A phenylalanine on a loop of the YgiT-type zinc finger domain-containing protein marked this site, lying against the aromatic framework face of a nanobody (VHH). All structures and binding effects described here were predicted by computation, and none was measured.

Target sequence: MSIFNLFKRSDIECPRCLGKGFVDWEDIVRLNRQLKWVPAPCAYCDAAGKVHEEMLSKVAVDCMYLTIDLPESVIEKIKEGDKETIEKGQQRELFIDQLIQYAAHHYLNKNMDAESIANLYLSTEEESALFSVTREELIQYIQGVIELKKSELN

Starting nanobody: QVQLVESGGGVVQTGDSLMLSCTVSGHIFSNQQPGWFRQTPRKQREFVAAIALRTGRKIYGNSVKGRFTVSRDNAKNMVYLRMNSLKPEDTAVYFCAVFPSSGSSLAGKESLSYWGQGTQVTVSS

Numbering is sequential along each chain and follows no antibody scheme. That phenylalanine, target F22, met binder F37 and F47. In CDR2, R57 formed salt bridges with target D46 and E72, while CDR3 reached target V38, P41, D69, V133 and Y141. Every mutation was in the binder, and each mutant was compared with the baseline, the best design up to that point.

The first mutant combined R57→W in CDR2 with P100→I and S101→Q in CDR3, and was predicted to bind far worse. It could not be placed reliably on the target. Tryptophan cannot replace arginine's salt bridges to target D46 and E72, a plausible cost, although losing the proline that rested on target V38 may also have mattered.

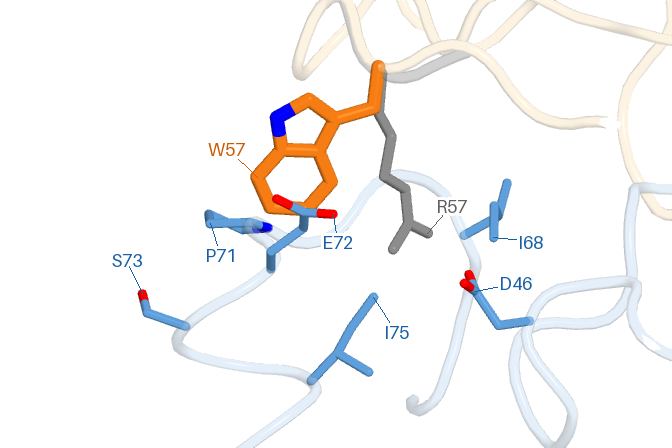
R57→W laid onto the earlier pose near target D46, I68 and E72, with the old side chain gray, the new one orange and target residues blue. In every panel, a dashed line is a polar contact in that particular model; some don't hold up in repeat predictions, and the text doesn't count them.

R57→Y, together with P100→A, S102→G and S113→W in CDR3, was expected to reduce affinity. Again no dependable complex emerged. The positive charge facing target D46 and E72 was gone, as was the serine that had hydrogen-bonded to target D69, so the binder probably suited this acidic patch less well.

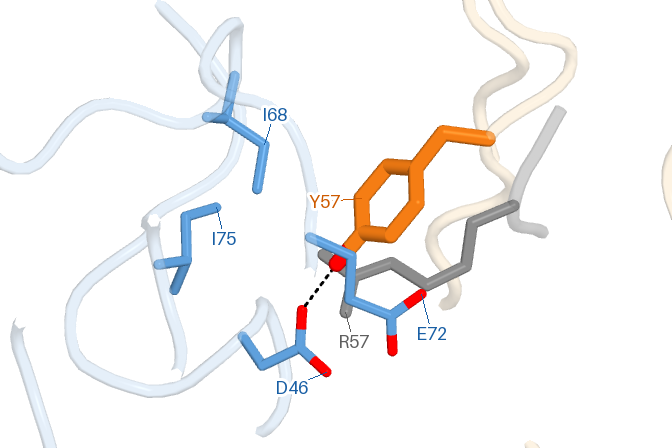
R57→Y beside target D46, I68, E72 and I75.

F99→W, alone in CDR3, was predicted to bind better and became the baseline. Phenylalanine had lain against target P41, and tryptophan kept that contact while also reaching target F22. The larger ring system likely covered more of this nonpolar surface.

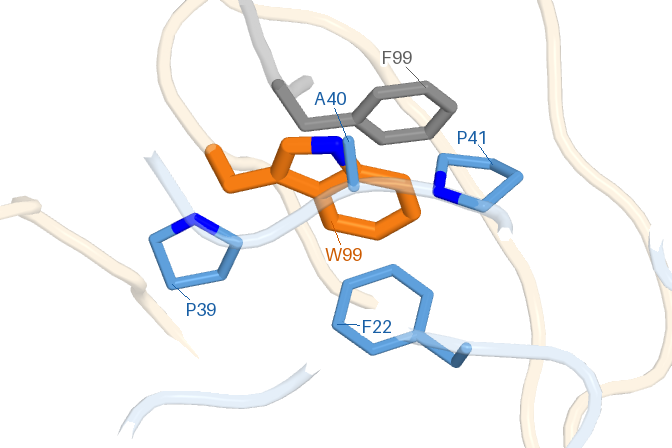
F99→W with target F22, P39, A40 and P41.

A large reduction in affinity was expected from the CDR3 mutations S105→L, K109→N and S111→W. S105 had only grazed target V38 and Y141, and the other two had no regular partner. With no trustworthy model of the new complex, the contacts did not explain the loss.

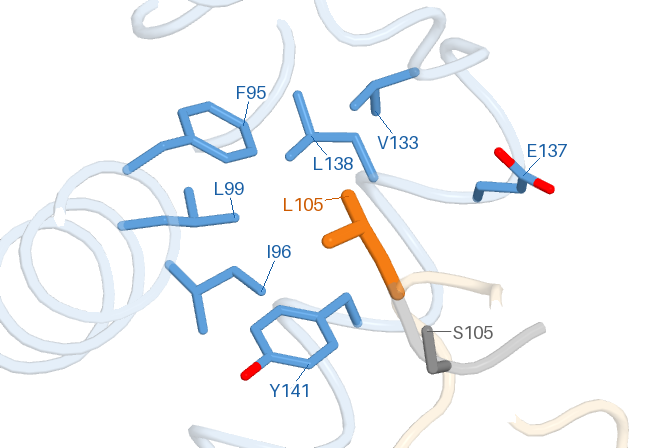
S105→L among target I96, L99, V133 and Y141.

A52→N in CDR2, with W99→Y and K109→T in CDR3, gave a mutant predicted to bind far worse, and its position on the target was uncertain. A52 had only skimmed target D69, and K109 had no stable contact. Giving up the tryptophan over target F22 and P41 was therefore the likeliest cause, though it was not tested separately.

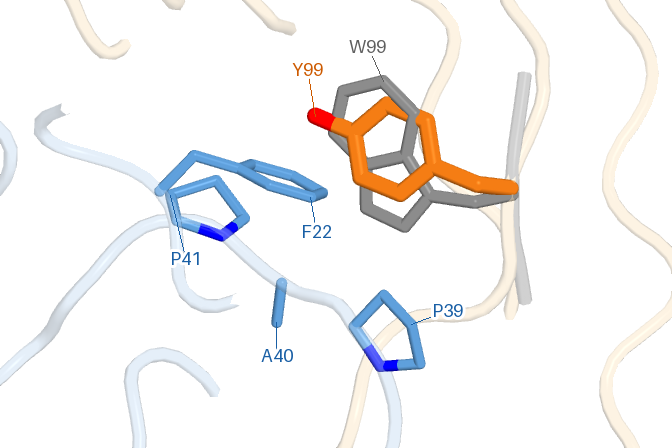
W99→Y next to target F22, P39, A40 and P41.

The CDR3 combination S101→Y, A107→I and S111→E was expected to reduce affinity sharply. S101 had brushed target V38 and D69, A107 had brushed target Q140 and Y141, and S111 had no steady partner. Larger side chains may have crowded the loop, but there was no reliable bound structure to confirm that.

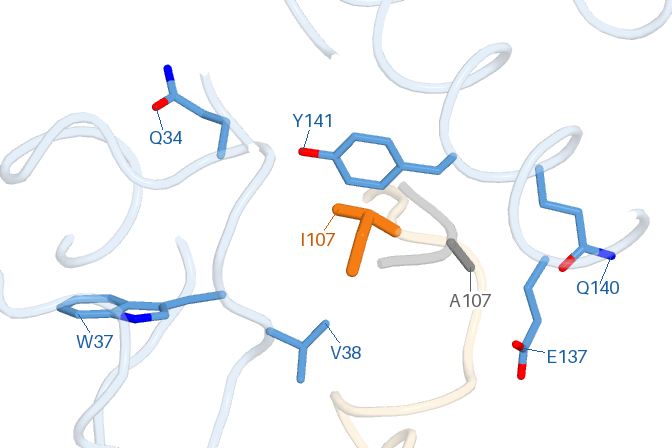
A107→I laid onto the earlier pose, near target W37, V38, Q140 and Y141.

With T55→K in CDR2 and S101→N and A107→R in CDR3, the nanobody was predicted to bind worse. It shifted on the target, and S102 lost its backbone hydrogen bond to target D69. Neither new positive charge found an acidic partner: K55 made no lasting contact and R107 only skimmed target Q140. N101 merely grazed target V38.

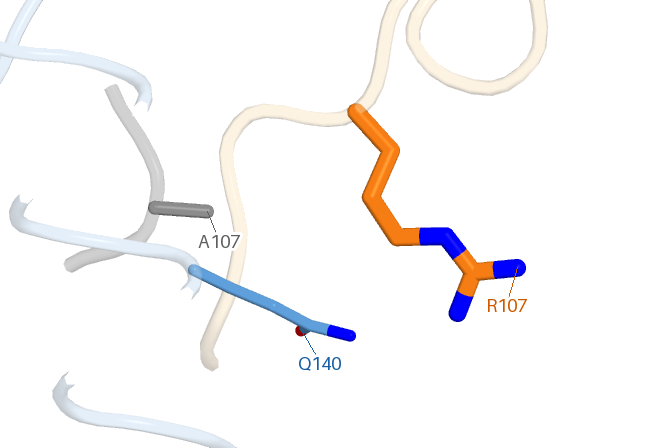
A107→R near target Q140, with the old binder laid onto the new pose.

R54→M in CDR2, plus S102→V, S104→N and S105→G in CDR3, was expected to enhance affinity, and all four were carried forward. V102 gave up serine's side-chain hydrogen bond to target D69 but kept the backbone one and added nonpolar contact with target V38. G105 made a backbone hydrogen bond to target R92, while M54 and N104 touched only lightly. Elsewhere, L106 reached target L99 and K109 formed a salt bridge with target E147. No single mutation could be credited.

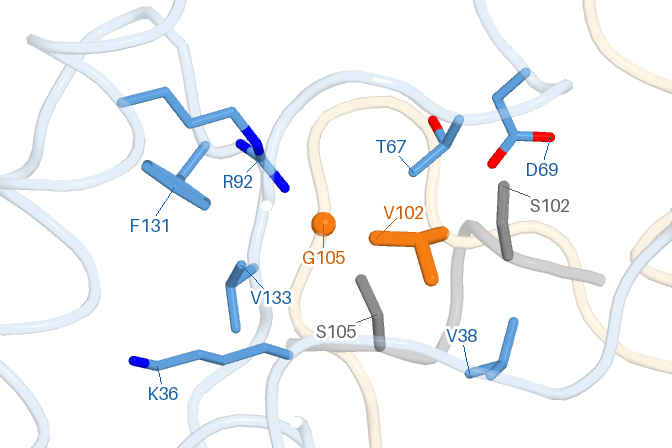
S102→V and S105→G with target V38, D69, R92 and V133.

The CDR3 mutant carrying W99→F, G103→S, N104→S and S111→P was predicted to bind far worse and had no convincing bound arrangement. W99 had covered target F22 and P41 and hydrogen-bonded to the backbone of target P39, a bond that phenylalanine's ring cannot make. Replacing G103, which had a backbone hydrogen bond to target D69, may have added to the cost.

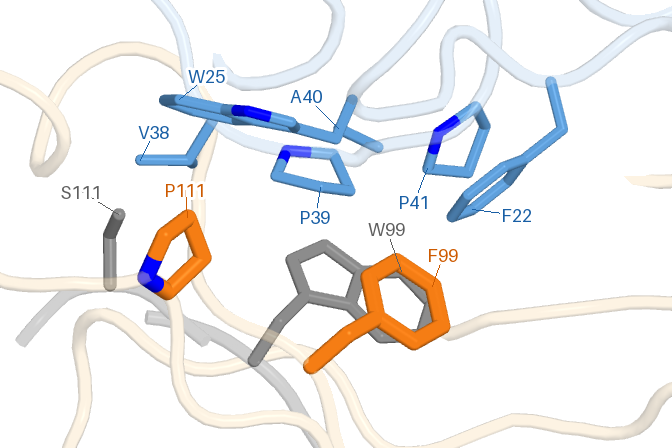
W99→F and S111→P with target F22, W25, V38, P39 and P41.

Better binding was predicted for V102→L, K109→Y and S113→V in CDR3, making this the new baseline. Y109 traded the salt bridge for packing along a target helix at G144, E147 and L148. L102 touched target T67 as well as V38, and both V113 and S111 settled against target P39. The added packing apparently outweighed the loss of W99's contact with target P41 and of the hydrogen bonds from S101 and G103 to target D69.

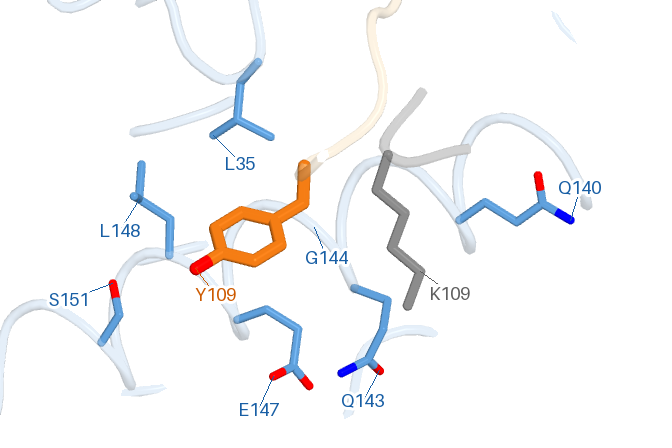
K109→Y alongside target L35, G144, E147, L148 and S151.

L106→I, a single CDR3 mutation, was expected to reduce affinity greatly. Leucine had sat against target V133 and Y141. Isoleucine kept Y141 but met F131 in place of V133, and binder M54 came away from target D69. The two side chains are equal in size, so shape was the likely issue: isoleucine branches closer to the backbone.

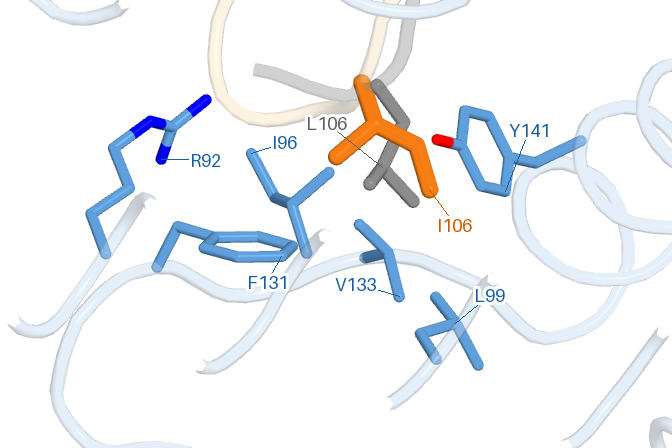
L106→I among target L99, F131, V133 and Y141.

L102→A, G108→P and S111→P in CDR3 were together expected to enhance affinity, and were kept. A102 still reached target V38, though no longer T67. P108 rested on V38 where glycine had only grazed target L35, and P111 added target W25 to serine's contacts with V38 and P39. Binder A50, W99 and Y109 gained packing against target P41, P39 and L35, respectively. The prolines may have stiffened the loop while supplying nonpolar surface. S111→P had also appeared in an earlier losing mutant, a reminder that a group's result need not apply to each member.

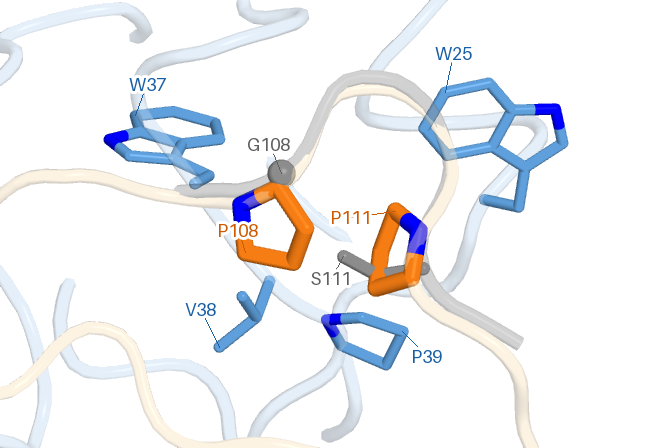
S111→P and G108→P with target W25, W37, V38 and P39.

Far worse binding was predicted for I59→N in CDR2 with P100→H and L106→G in CDR3. The mutant had no well-defined position on the target. I59 had covered target P41 and I68, and L106 target V133 and Y141, so stripping hydrophobic side chains from both patches probably contributed.

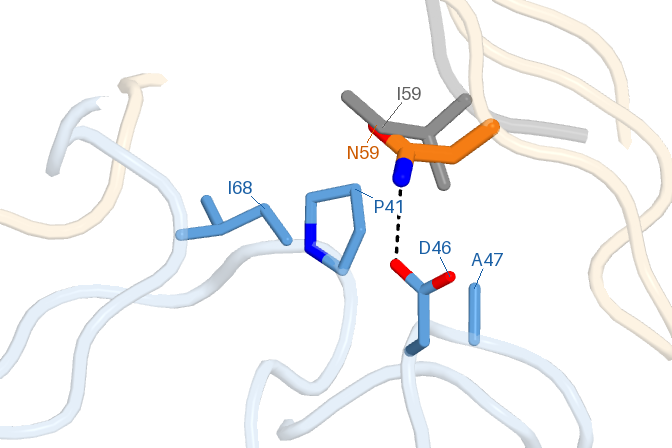
I59→N near target P41, D46, A47 and I68.

On its own, A52→R in CDR2 was expected to reduce affinity. Alanine had scarcely reached target I68, whereas arginine pressed against it and hydrogen-bonded to the target backbone at I68 and L70. However, binder A50, M54 and W99 lost their packing against target P41, D69 and P39, respectively. Accommodating the long side chain seemingly cost more than its new bonds returned.

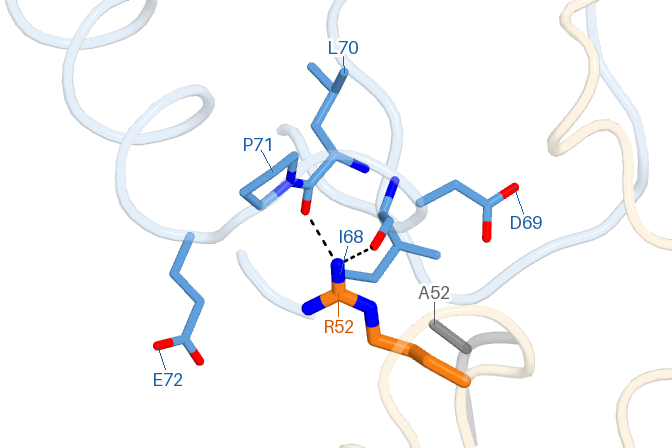
A52→R beside target I68, D69, L70 and E72.

Q33→N in CDR1, with S101→D and L106→S in CDR3, was predicted to bind much worse. None of the new residues held a contact, and packing by binder A50, M54 and P108 was lost too. A small polar serine was probably a poor substitute for leucine against target V133 and Y141, and D101 may have been repelled by target D69.

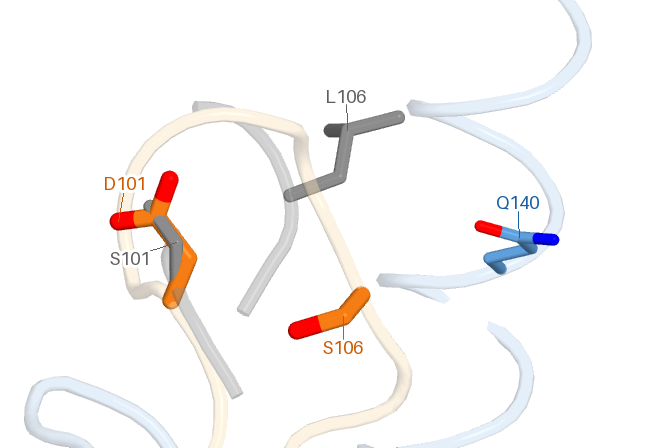
L106→S and S101→D with target Q140, the old binder laid onto the new pose.

The CDR2 reversion M54→R left predicted affinity about the same, and the baseline kept methionine. Both side chains lay against target D69, with arginine forming no salt bridge. This suggested that the earlier gain involving R54→M owed more to the accompanying mutations.

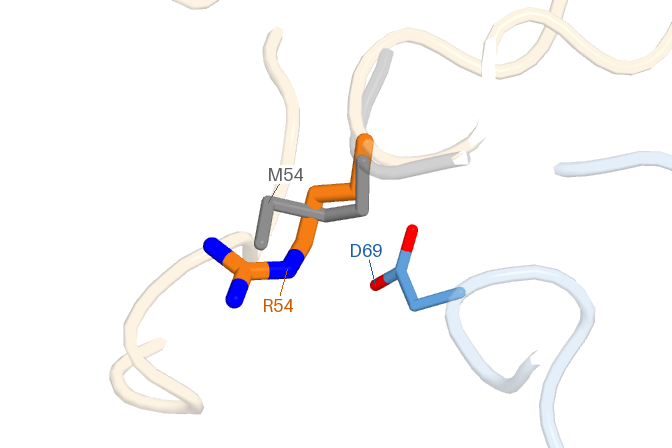
M54→R next to target D69.

A52→L in CDR2, with G105→N and P111→G in CDR3, was predicted to bind worse. L52 met target P41 and I68, N105 made a backbone hydrogen bond to target R92, and S101 and G103 regained their bonds to target D69. But G111 only brushed target W25, where proline had covered W25, V38 and P39. As with A52→R, binder A50 and W99 lost packing against target P41 and P39, so bulk at 52 and a looser CDR3 were both plausible causes.

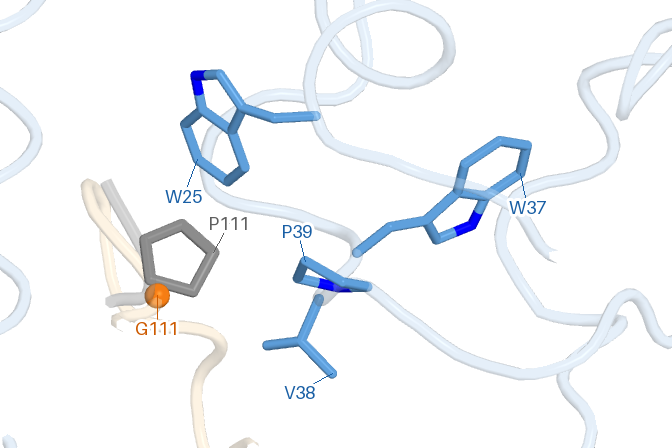
P111→G with target W25, W37, V38 and P39.

The best design overall was the baseline established by L102→A, G108→P and S111→P. Relative to the start it carried R54→M, F99→W, S102→A, S104→N, S105→G, G108→P, K109→Y, S111→P and S113→V. It was predicted to bind far better than the starting nanobody, with a confidently modelled interface.

Final sequence: QVQLVESGGGVVQTGDSLMLSCTVSGHIFSNQQPGWFRQTPRKQREFVAAIALMTGRKIYGNSVKGRFTVSRDNAKNMVYLRMNSLKPEDTAVYFCAVWPSAGNGLAPYEPLVYWGQGTQVTVSS

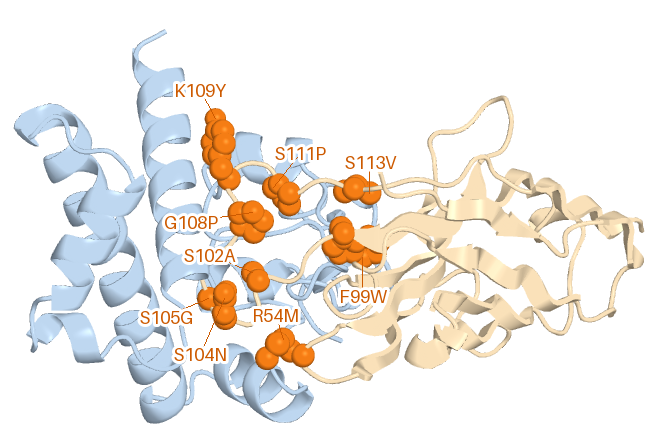
The whole final complex, with the target pale blue, the binder pale orange and side chains that differ from the start as orange spheres.

For this target, the predictions favored broad, closely fitted nonpolar contact. Binder F37, F47 and W99 gathered around target F22, and tryptophan at 99, which also hydrogen-bonded to the backbone of target P39, was the one gain shown in isolation. Position 106 called for leucine against target V133 and Y141. Support for the rest of CDR3 came from grouped mutations: a nonpolar residue at 102, prolines at 108 and 111 and valine at 113 over the patch formed by target W25, V38 and P39, and tyrosine at 109 along the helix. In CDR2, the favored designs kept R57 facing target D46 and E72, a hydrophobic I59 and a small A52, while 54 accepted methionine or arginine.

The predictions argued most directly against replacing L106, even with isoleucine, and against enlarging A52. Mutants that removed R57, W99 or P100, or replaced S101, also fared poorly, though always alongside other changes. Extra hydrogen bonds did not improve predicted affinity when they came at the expense of packing around target P39 and P41.